The target is a glutaredoxin from Spirochaetota, possibly one domain of a longer protein. Glutaredoxins are small enzymes that use cysteine chemistry to reduce disulfide bonds. The binder is a designed miniprotein of 86 residues.

Target sequence: MNFADLPFERKIGQKSDRNIVVYALSTCGFCKKAMSFLDEEGFSYSYIHVDKIPLETKNELKKELKEKFNENVAFPFAIFDDQEHLVGFIRPDWERTLGLEKR

Starting binder sequence: NPRIIRRIIRRIIRILRRRLRRIRRRRRLLRQQGGGEEEEEELELQEDHLMSMLVIAERALRSGEVRRYRRTIIRNYNLFIDVLRQ

This is the structural model for those sequences.
């Protein structure tokens, strides 16, 4: 599957130096918290609600994510600069990944 | 009281893990029998919600930030249970 063919939505913020992609369920509270965090911190990101695409496409997507990152898929599933990934929204983990750790 | 919160989260994890095993077993059986595509699709979505709740609950225990995530963990669990009741 080519990830570029998925119906991603784009959210524009002041910080566009990172390539952030969020795979989410539309009814998932932690998915909403993760994206609200990105909004609050001013990051640009792309997202997709995988519960709103055909199941066959969703299954192929999950296989690709599991294979690429060697990780069981759970939501939110976030990818940073095509290299790092985080599963679930735990604020300290996201802050560390995005270089927002406080002293 | 963090001890009480941790106990609640551990109980939720046990319930979620038990349900996840049942869902995975049922999905396997449906695939072997053929048919039941509508039921299998519903169970696949339930599995996604269960896995997503488990990841957060387990990390909350590990991180020690149980107060921060308590309300959201319980809310998501209750919403999921309501969906399962039809």
């Amino acid at each position: 599957m080519n990830f570029a063919d998925l119906p991603f939505e784009r959210k524009i913020g002041q910080k566009s130096d990172r390539n952030i992609v969020v795979y989410a369920l539309s009814t998932c509270g932690f998915c909403k918290k993760a994206m609200s965090f990105l909004d609050e911190e001013g990051f640009s990101y792309s997202y997709i609600h995988v519960d709103k695409i055909p199941l066959e496409t969703k299954n192929e997507l999950k296989k690709e994510l599991k294979e690429k990152f060697n990780e069981n898929v759970a939501f939110p599933f976030a990818i940073f600069d095509d290299q790092e990934h985080l599963v679930g929204f735990i604020r300290p983990d996201w802050e560390r990944t995005l270089g927002l750790e406080k002293r | 009281n963090p001890r009480i919160i941790r106990r609640i989260i551990r109980r939720i994890i046990r319930i979620l893990r038990r349900r996840l095993r049942r869902i995975r077993r049922r999905r396997r059986l449906l695939r072997q029998q053929g048919g039941g595509e509508e039921e299998e699709e519903e169970l696949e979505l339930q599995e996604d919600h269960l896995m997503s709740m488990l990841v957060i609950a387990e990390r909350a225990l590990r991180s020690g930030e149980v107060r921060r995530y308590r309300r959201t963990i319980i809310r998501n669990y209750n919403l999921f249970i309501d969906v399962l009741r039809q």

The structures and the binding outcomes in this talk were all computed by a prediction model; nobody measured them in an assay.

The site lay around the target's Cys-Gly-Phe-Cys motif, residues 28 to 31, and offered several kinds of surface. Leu25, Phe30, Phe75 and Ile90 were greasy. Lys33, Lys58 and Lys62 carried positive charge. The strand and loop from Val87 to Arg91 exposed backbone that could take part in hydrogen bonds.

The starting binder met this surface mainly with its second and third helices. On helix 2, Glu44 and Asp48 faced the target's lysines, Ser52 met Phe75, and Ile56 and Arg59 reached Phe30 and Ile90. On helix 3, Tyr69 and Thr72 covered Ile90, Phe30 and Lys33. That binder was the first "current lead", and each candidate was compared with the lead of its moment.

### Candidate 1: Glu41, Arg59 and Ala60

Here aspartate in place of Glu41, isoleucine in place of Arg59 and lysine in place of Ala60 were examined together, all on helix 2. Predicted binding to the target was greatly diminished by the set, and the lead stayed as it was. Glu41 had rested on the target's Leu55, and the aspartate hardly reached it, perhaps because its side chain is shorter. Ile59 still covered Ile90, as Arg59 had, and Lys60 touched Ile90 more fully than the alanine. Those contacts don't explain so large a loss, and the three swaps can't be separated.

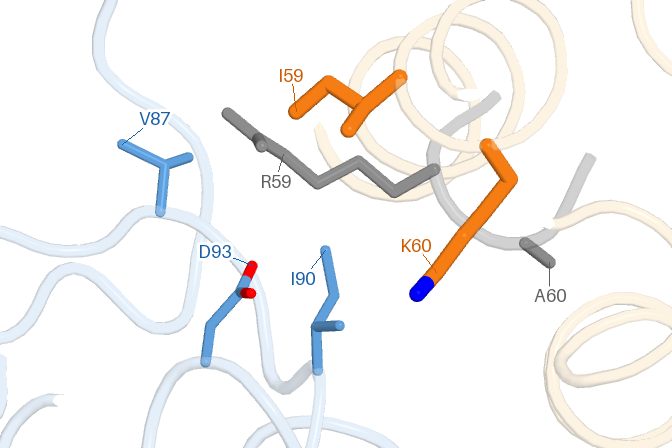
Close-up of isoleucine in place of Arg59 and lysine in place of Ala60, with the old side chains in gray, the new ones in orange and the target's Val87, Ile90 and Asp93 in blue. Throughout, dashed lines are the polar contacts of just the one model drawn; the text follows the consensus of the predictions, so the two can differ.

### Candidate 2: Glu40, Asp48 and Glu65

Next, the binder acquired serine in place of Glu40, valine in place of Asp48 and isoleucine in place of Glu65. With these, the complex was predicted to be much less stable, and the lead was kept. Asp48, on helix 2, had formed salt bridges with the target's Lys58 and Lys62 while lying against Leu25 and Phe75. Glu40 had only grazed Leu55, and Glu65, in the loop between the helices, had touched Pro92. The model could no longer place the binder with confidence, so there were no new contacts to interpret. Valine has no charge to offer two lysines, which may have contributed, but the swaps came as a group.

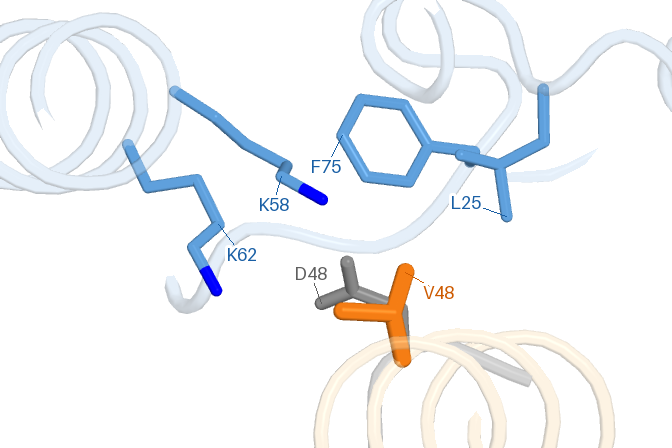
Close-up of valine in place of Asp48, with the target's Leu25, Lys58, Lys62 and Phe75.

### Candidate 3: Glu40 alone

The binder was changed by a single swap, glutamine in place of Glu40, near the start of helix 2. What followed for predicted binding was a plain impairment, and the lead was unchanged. Glu40 had made only slight contact with the target's Leu55, and the glutamine made none that lasted. Its neighbor Glu41 also came away from Leu55. Elsewhere, the binder's Arg68 gained a salt bridge with the target's Asp93 but came close to the like charge of Arg96. The weaker hold on Leu55 may account for some of the loss, though the original contact was small.

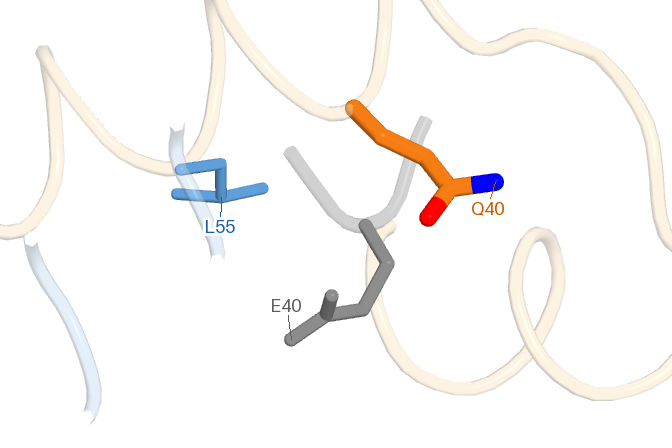
Close-up of glutamine in place of Glu40, with the target's Leu55.

### Candidate 4: Leu45, His49 and Ile73

Here methionine in place of Leu45, lysine in place of His49 and glutamate in place of Ile73 were examined. Predicted binding was plainly diminished, and the lead stayed. Leu45 had sat against the target's Leu25, whereas Met45 only brushed Asp51 and Lys58. His49 had covered Leu25 and Thr27, and Lys49 kept just a trace of both. On helix 3, Ile73 had grazed Phe30, and Glu73 lost the contact. Phe80 of the binder moved onto Phe30 while Thr72 left it. Charged side chains probably suited this greasy surface less well, but no single swap can be blamed.

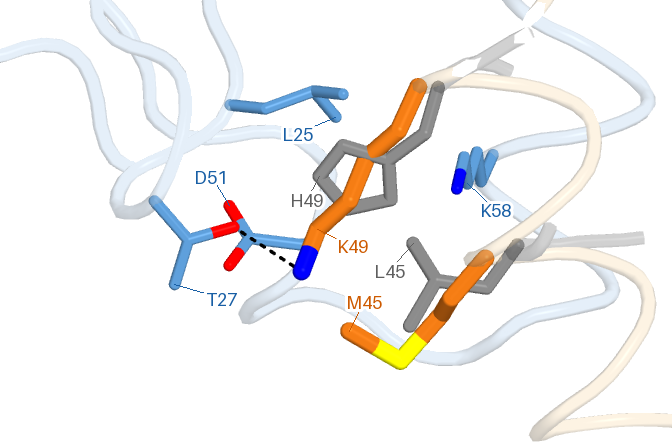
Close-up of lysine in place of His49 and methionine in place of Leu45, with the target's Leu25, Thr27, Asp51 and Lys58.

### Candidate 5: Arg59 alone

Now the binder acquired lysine in place of Arg59, on helix 2. The complex was predicted to be more stable, by a plain margin, and Lys59 was carried forward in a new current lead. Arg59 had lain along the target's Ile90. Lys59 kept that contact and added a hydrogen bond to the backbone of Val87. The positive charge was the same in kind, so the extra hydrogen bond is the likelier reason for the gain.

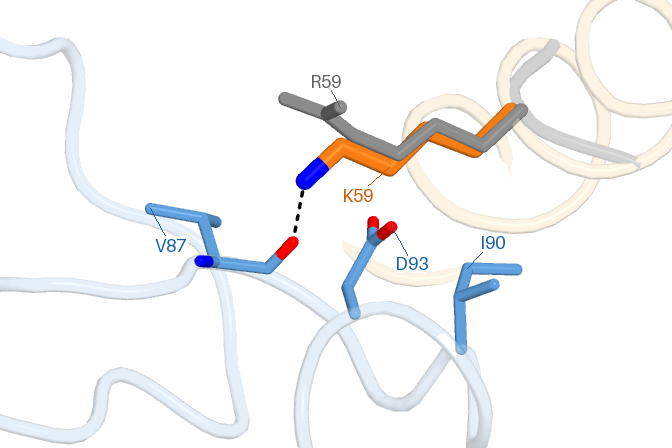
Close-up of lysine in place of Arg59, with the target's Val87, Ile90 and Asp93.

### Candidate 6: Glu42, Glu44 and Ile56

The binder was changed by alanine in place of Glu42, serine in place of Glu44 and glutamine in place of Ile56. What followed for predicted binding was a large enhancement, and all three swaps entered the current lead. Position 42 had no steady contact with the target before or after. Glu44 had touched Leu55 and Lys58 and formed salt bridges with Lys58 and Lys62; Ser44 kept only a hydrogen bond to Lys58. Ile56 had covered Phe30, Gly88 and Phe89. Gln56 stayed on both phenylalanines and added a hydrogen bond to the backbone of Phe89. That polar contact may have helped, but nothing here isolated it from the other two swaps.

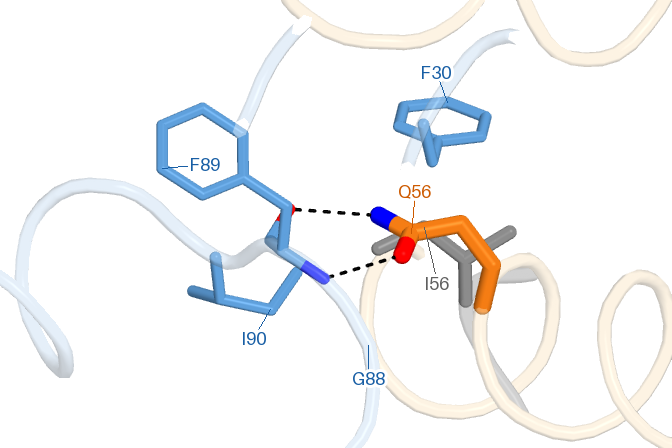
Close-up of glutamine in place of Ile56, with the target's Phe30, Gly88, Phe89 and Ile90.

### Candidate 7: His49, Thr72 and Asn76

Here glutamate in place of His49, isoleucine in place of Thr72 and glutamate in place of Asn76 were examined. Predicted binding was essentially unaffected, so none of them was carried forward. In the lead, His49 covered Leu25 and Thr27 and hydrogen-bonded to Thr27; Glu49 kept only the hydrogen bond. Ile72 held on to Phe30 and Lys33 but left Gly29. On helix 3, Asn76 had grazed Gly29 and Phe30, and Glu76 formed a hydrogen bond to the backbone of Gly29. Contacts lost and gained may simply have balanced.

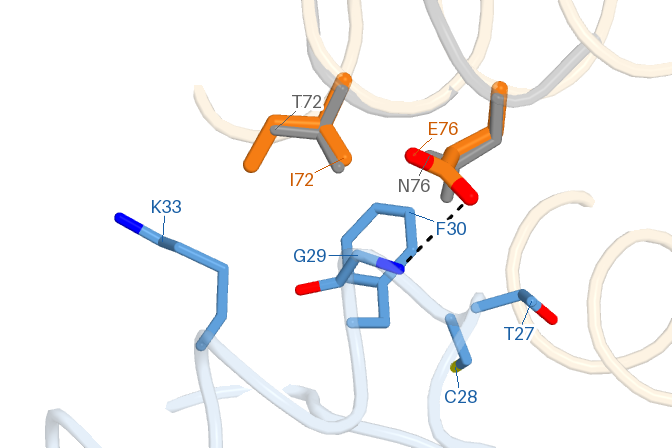
Close-up of isoleucine in place of Thr72 and glutamate in place of Asn76, with the target's Thr27, Cys28, Gly29, Phe30 and Lys33.

### Candidate 8: Leu54, Arg62 and Asn76

This time the binder acquired isoleucine in place of Leu54, alanine in place of Arg62 and, once more, glutamate in place of Asn76. The complex was predicted to be plainly more stable, and all three swaps joined the current lead. Positions 54 and 62 on helix 2 had no steady contact with the target, before or after. Glu76 again hydrogen-bonded to the backbone of Gly29, and now also lay against that residue. Lys59 gave up its hydrogen bond to the backbone of Val87 and rested on Val87 instead. The Gly29 contact may have contributed, but the same glutamate brought no net gain in the previous set, so the credit remains shared.

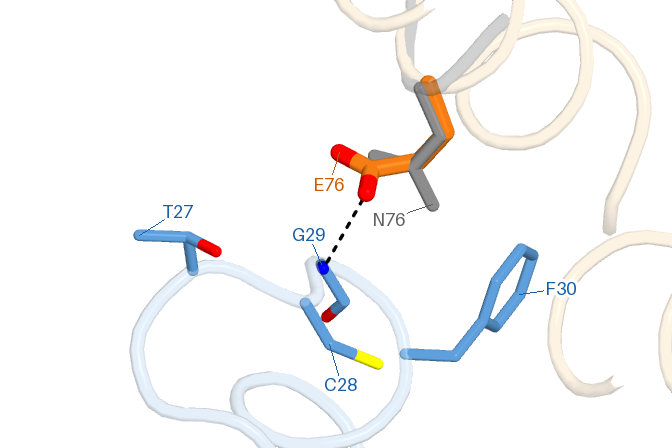
Close-up of glutamate in place of Asn76, with the target's Thr27, Cys28, Gly29 and Phe30.

### Candidate 9: Gln56, Thr72 and Glu76

The binder was changed by valine in place of Gln56, aspartate in place of Thr72 and glycine in place of Glu76. What followed for predicted binding was a plain impairment, and the lead was kept. Val56 still touched Phe30 but lost Phe89, along with the hydrogen bond to its backbone. Asp72 stayed on Phe30 and Lys33 and gained a salt bridge with Lys33. Gly76, with no side chain, lost the contacts with Gly29. Tyr69 also left Phe30. The polar contacts lost at 56 and 76 may have outweighed the new salt bridge, though the set can't show which mattered.

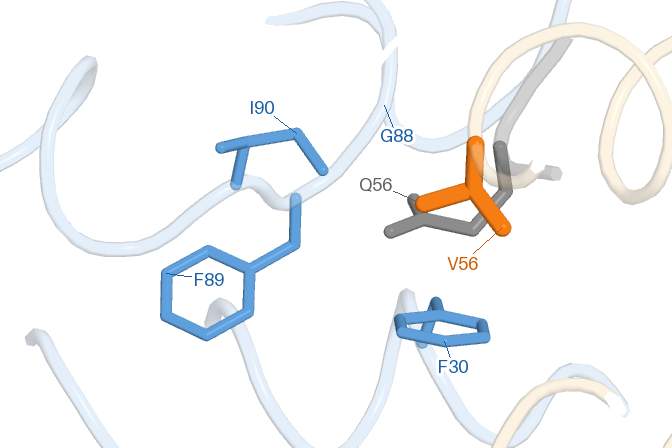
Close-up of valine in place of Gln56, with the target's Phe30, Gly88, Phe89 and Ile90.

### Candidate 10: Tyr69 alone

Here phenylalanine in place of Tyr69, on helix 3, was examined by itself. Predicted binding was plainly diminished by it, and the lead stayed. Tyr69 had lain against Phe30 and Ile90 and hydrogen-bonded to the backbone of Arg91. Phe69 kept only Phe30. Glu65 of the binder moved onto Pro92, and Arg68 no longer sat close to the like charge of Arg91, yet neither change made up the difference. Phenylalanine lacks the hydroxyl group, so losing that hydrogen bond is a reasonable explanation.

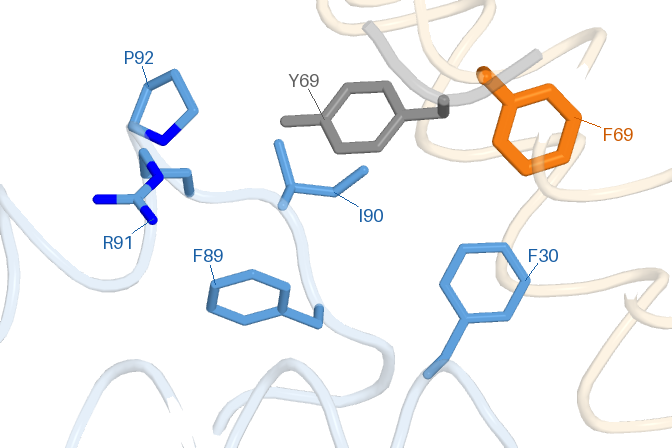
Close-up of phenylalanine in place of Tyr69, with the target's Phe30, Phe89, Ile90, Arg91 and Pro92.

### Candidate 11: Lys59 alone

Next, the binder acquired tryptophan in place of Lys59. The complex was predicted to be much less stable, and the lead was unchanged. Lys59 had rested on Val87 and Ile90. Trp59 kept Ile90 and picked up Pro92 but lost Val87. Meanwhile Tyr69 lost both Ile90 and its hydrogen bond to the backbone of Arg91. The bulk of the tryptophan probably disturbed the tyrosine's place.

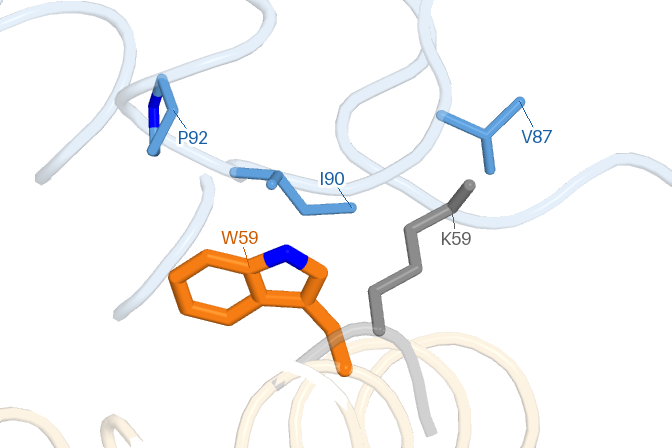
Close-up of tryptophan in place of Lys59, with the target's Val87, Ile90 and Pro92.

### Candidate 12: His49 alone

The binder was changed by glutamate in place of His49, this time without companions. What followed was no clear net effect on predicted binding, and histidine stayed in the lead. His49 had covered Leu25, Thr27 and Cys28 and hydrogen-bonded to Thr27. Glu49 kept the hydrogen bond and lost the rest. The shared hydrogen bond may be what made the two side chains interchangeable here.

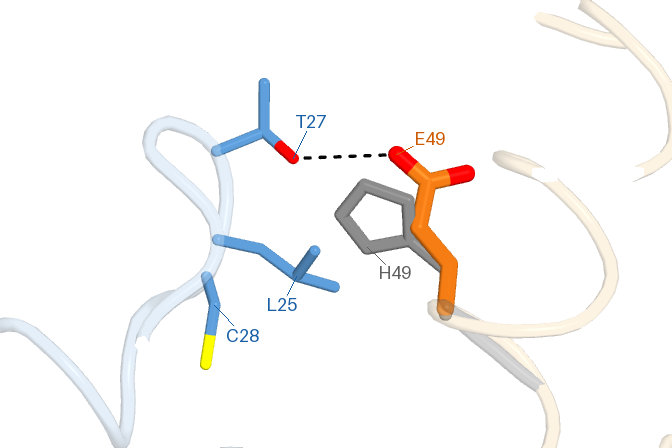
Close-up of glutamate in place of His49, with the target's Leu25, Thr27 and Cys28.

### Candidate 13: Gln56, Lys59 and Tyr69

Here threonine in place of Gln56, arginine in place of Lys59 and tryptophan in place of Tyr69 were examined. Predicted binding was greatly diminished, and the lead stayed. Thr56 kept Phe30 but lost Phe89 and the hydrogen bond to its backbone. Arg59 left Val87's side, though it hydrogen-bonded to that residue's backbone, stayed on Ile90 and formed a salt bridge with the target's Glu71. Trp69 spread over Phe30, Lys33, Phe89 and Ile90, without the hydrogen bond to Arg91. Glu65 gained Pro92, and Glu76 gained Phe30. The interface had plenty of contact, so the hydrogen bonds lost at 56 and 69 may have mattered more, but the swaps came together.

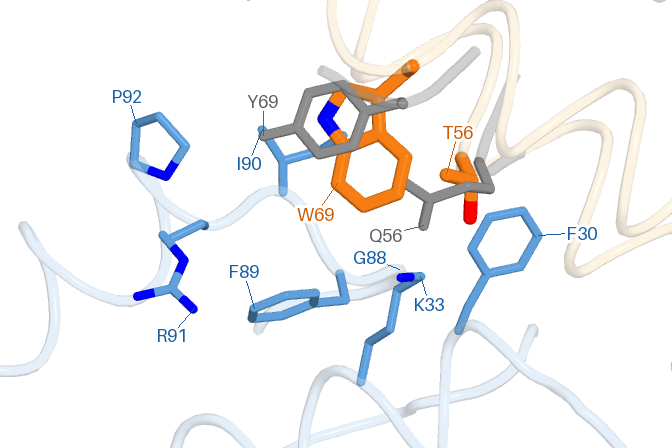
Close-up of tryptophan in place of Tyr69 and threonine in place of Gln56, with the target's Phe30, Lys33, Gly88, Phe89, Ile90, Arg91 and Pro92.

### Candidate 14: Leu50 alone

Now the binder acquired alanine in place of Leu50, on helix 2. The complex was predicted to be about as stable as before, and leucine stayed in the lead. Neither side chain had any steady contact with the target. With no contact to lose, the small effect is unsurprising.

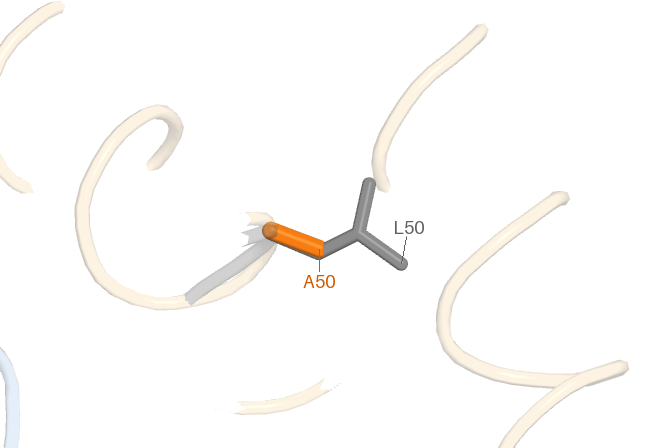
Close-up of alanine in place of Leu50, with no target residue close enough to be drawn.

### Candidate 15: Gln56, Glu65 and Arg68

The binder was changed by arginine in place of Gln56, lysine in place of Glu65 and glycine in place of Arg68. What followed for predicted binding was a large impairment, and the lead was kept. Arg56 held Phe30 and the hydrogen bond to the backbone of Phe89, and exchanged Phe89's side for Ile90. Lys65 lost a slight touch on Pro92. Gly68 removed a positive charge that had sat close to Arg91. Glu76 reached Phe30, but Tyr69 lost Phe30, Ile90 and its hydrogen bond to Arg91. Losing the tyrosine's contacts probably cost the most, whichever swap caused it.

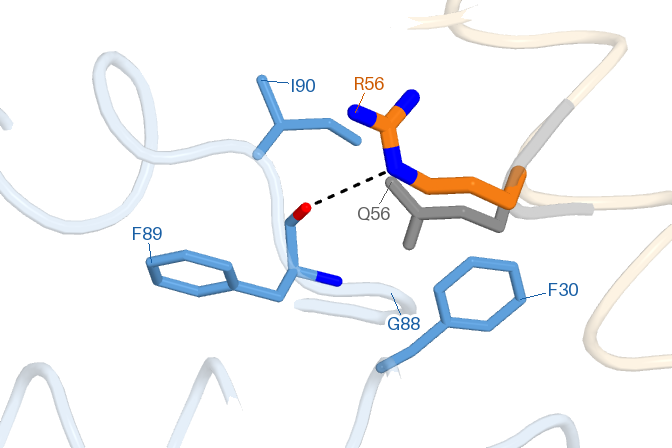
Close-up of arginine in place of Gln56, with the target's Phe30, Gly88, Phe89 and Ile90.

### Candidate 16: Ser44, Glu65 and Thr72

Here glutamine in place of Ser44, isoleucine in place of Glu65 and isoleucine in place of Thr72 were examined. Predicted binding was plainly diminished, and the lead stayed. Gln44 lay against Leu55 and hydrogen-bonded to Asn59, where Ser44 had hydrogen-bonded to Lys58. Ile65 sat more firmly on Pro92, and Ile72 kept Phe30 and Lys33. Glu76 gained Phe30, and Arg68 moved away from Arg91. On paper this looked like more contact, so the contacts don't explain the loss.

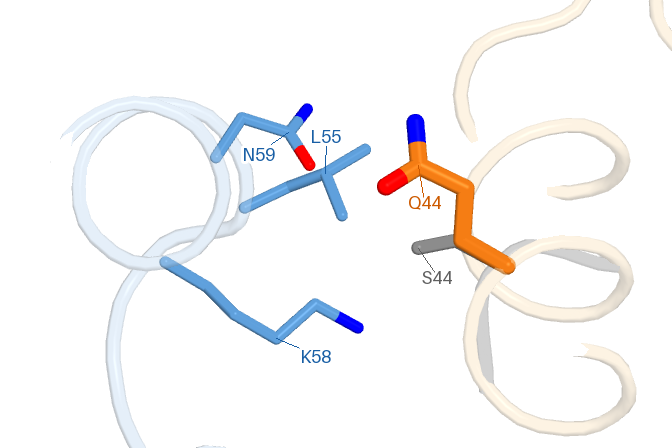
Close-up of glutamine in place of Ser44, with the target's Leu55, Lys58 and Asn59.

### Candidate 17: Ser52 alone

Next, the binder acquired tryptophan in place of Ser52, in the middle of helix 2. The complex was predicted to be much less stable, and the lead was unchanged. Ser52 had lain against Phe75 and hydrogen-bonded to its backbone. With the tryptophan, the model found no placement it trusted, so no new contacts could be read. A side chain that large probably didn't fit where a serine had sat so close.

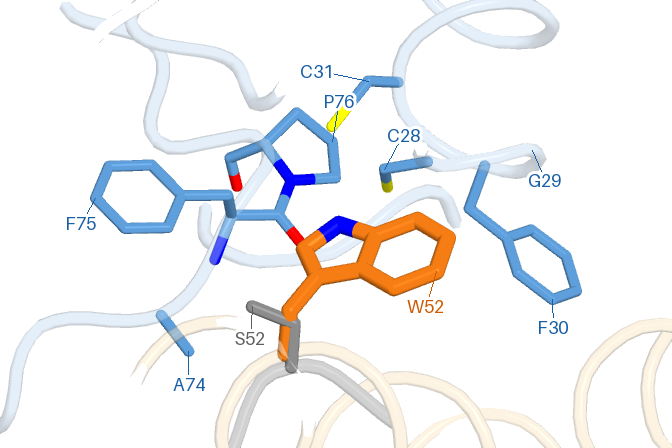
Close-up of tryptophan in place of Ser52, laid onto the earlier design's pose, with the target's Cys28, Gly29, Phe30, Cys31, Ala74, Phe75 and Pro76.

### Candidate 18: Asp48, His49 and Tyr69

The binder was changed by glutamate in place of Asp48, leucine in place of His49 and phenylalanine in place of Tyr69. What followed for predicted binding was a plain impairment, and the lead stayed. Glu48 kept the salt bridges with Lys58 and Lys62 and the contact with Phe75, but left Leu25. Leu49 held Leu25 and Cys28 and lost Thr27, including the hydrogen bond. Phe69 again kept only Phe30. Leu45, Gln56 and Glu65 gained contacts with Leu25, Gly88 and Pro92. The missing tyrosine hydroxyl is a likely contributor, since that swap alone had already lowered predicted binding.

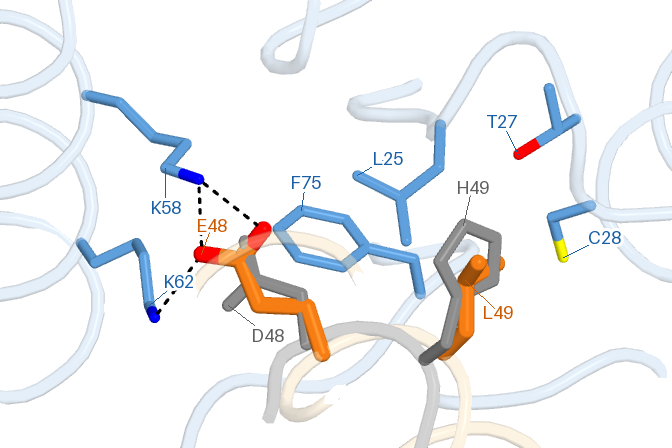
Close-up of glutamate in place of Asp48 and leucine in place of His49, with the target's Leu25, Thr27, Cys28, Lys58, Lys62 and Phe75.

### What this target wants from a binder

The best design overall was the lead adopted at candidate 8. It carried Ala42, Ser44, Ile54, Gln56, Lys59, Ala62 and Glu76, and its predicted binding was much stronger than the starting binder's.

Final binder sequence: NPRIIRRIIRRIIRILRRRLRRIRRRRRLLRQQGGGEEEEEALSLQEDHLMSMIVQAEKALASGEVRRYRRTIIREYNLFIDVLRQ

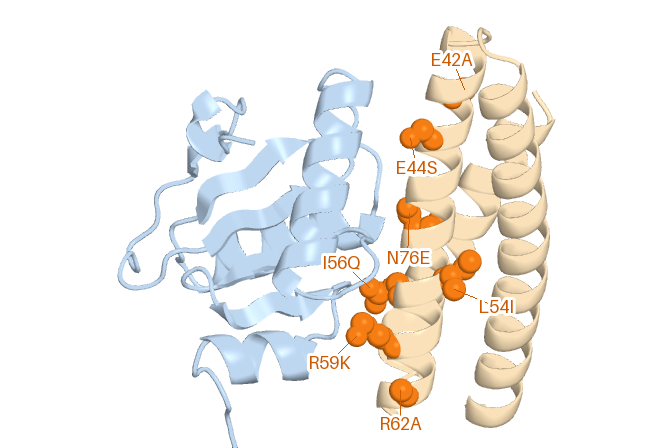
The whole final complex, with the target in pale blue, the binder in pale orange and the side chains that differ from the start as orange spheres.

The predictions favored a tyrosine at 69, where an aromatic ring met Phe30 and Ile90 and a hydrogen bond reached the backbone of Arg91. Phenylalanine alone was worse, and tryptophan appeared only in a losing set. At 59 they favored lysine, slim and positively charged, over arginine in the starting binder, and strongly disfavored tryptophan. At 52 they favored a small polar serine against Phe75, with tryptophan again a large loss.

Other preferences are less certain, because the swaps came in groups. Asp48 paired with Lys58 and Lys62, and both sets that replaced it lost. Gln56 combined contact with Phe30 and a hydrogen bond to the backbone of Phe89; valine, threonine and arginine all sat in losing sets, though the arginine kept that bond. Glu76 reached the backbone of Gly29, in one set that gained and one that did not. Position 49 accepted histidine or glutamate about equally, while lysine and leucine appeared only in losing sets.

In short, the predictions favored polar side chains that reach exposed backbone while still covering the greasy patches, and an acid facing the lysines. They advised against bulky aromatics at 52 and 59, and against giving up the hydroxyl at 69. More contact did not reliably mean stronger predicted binding.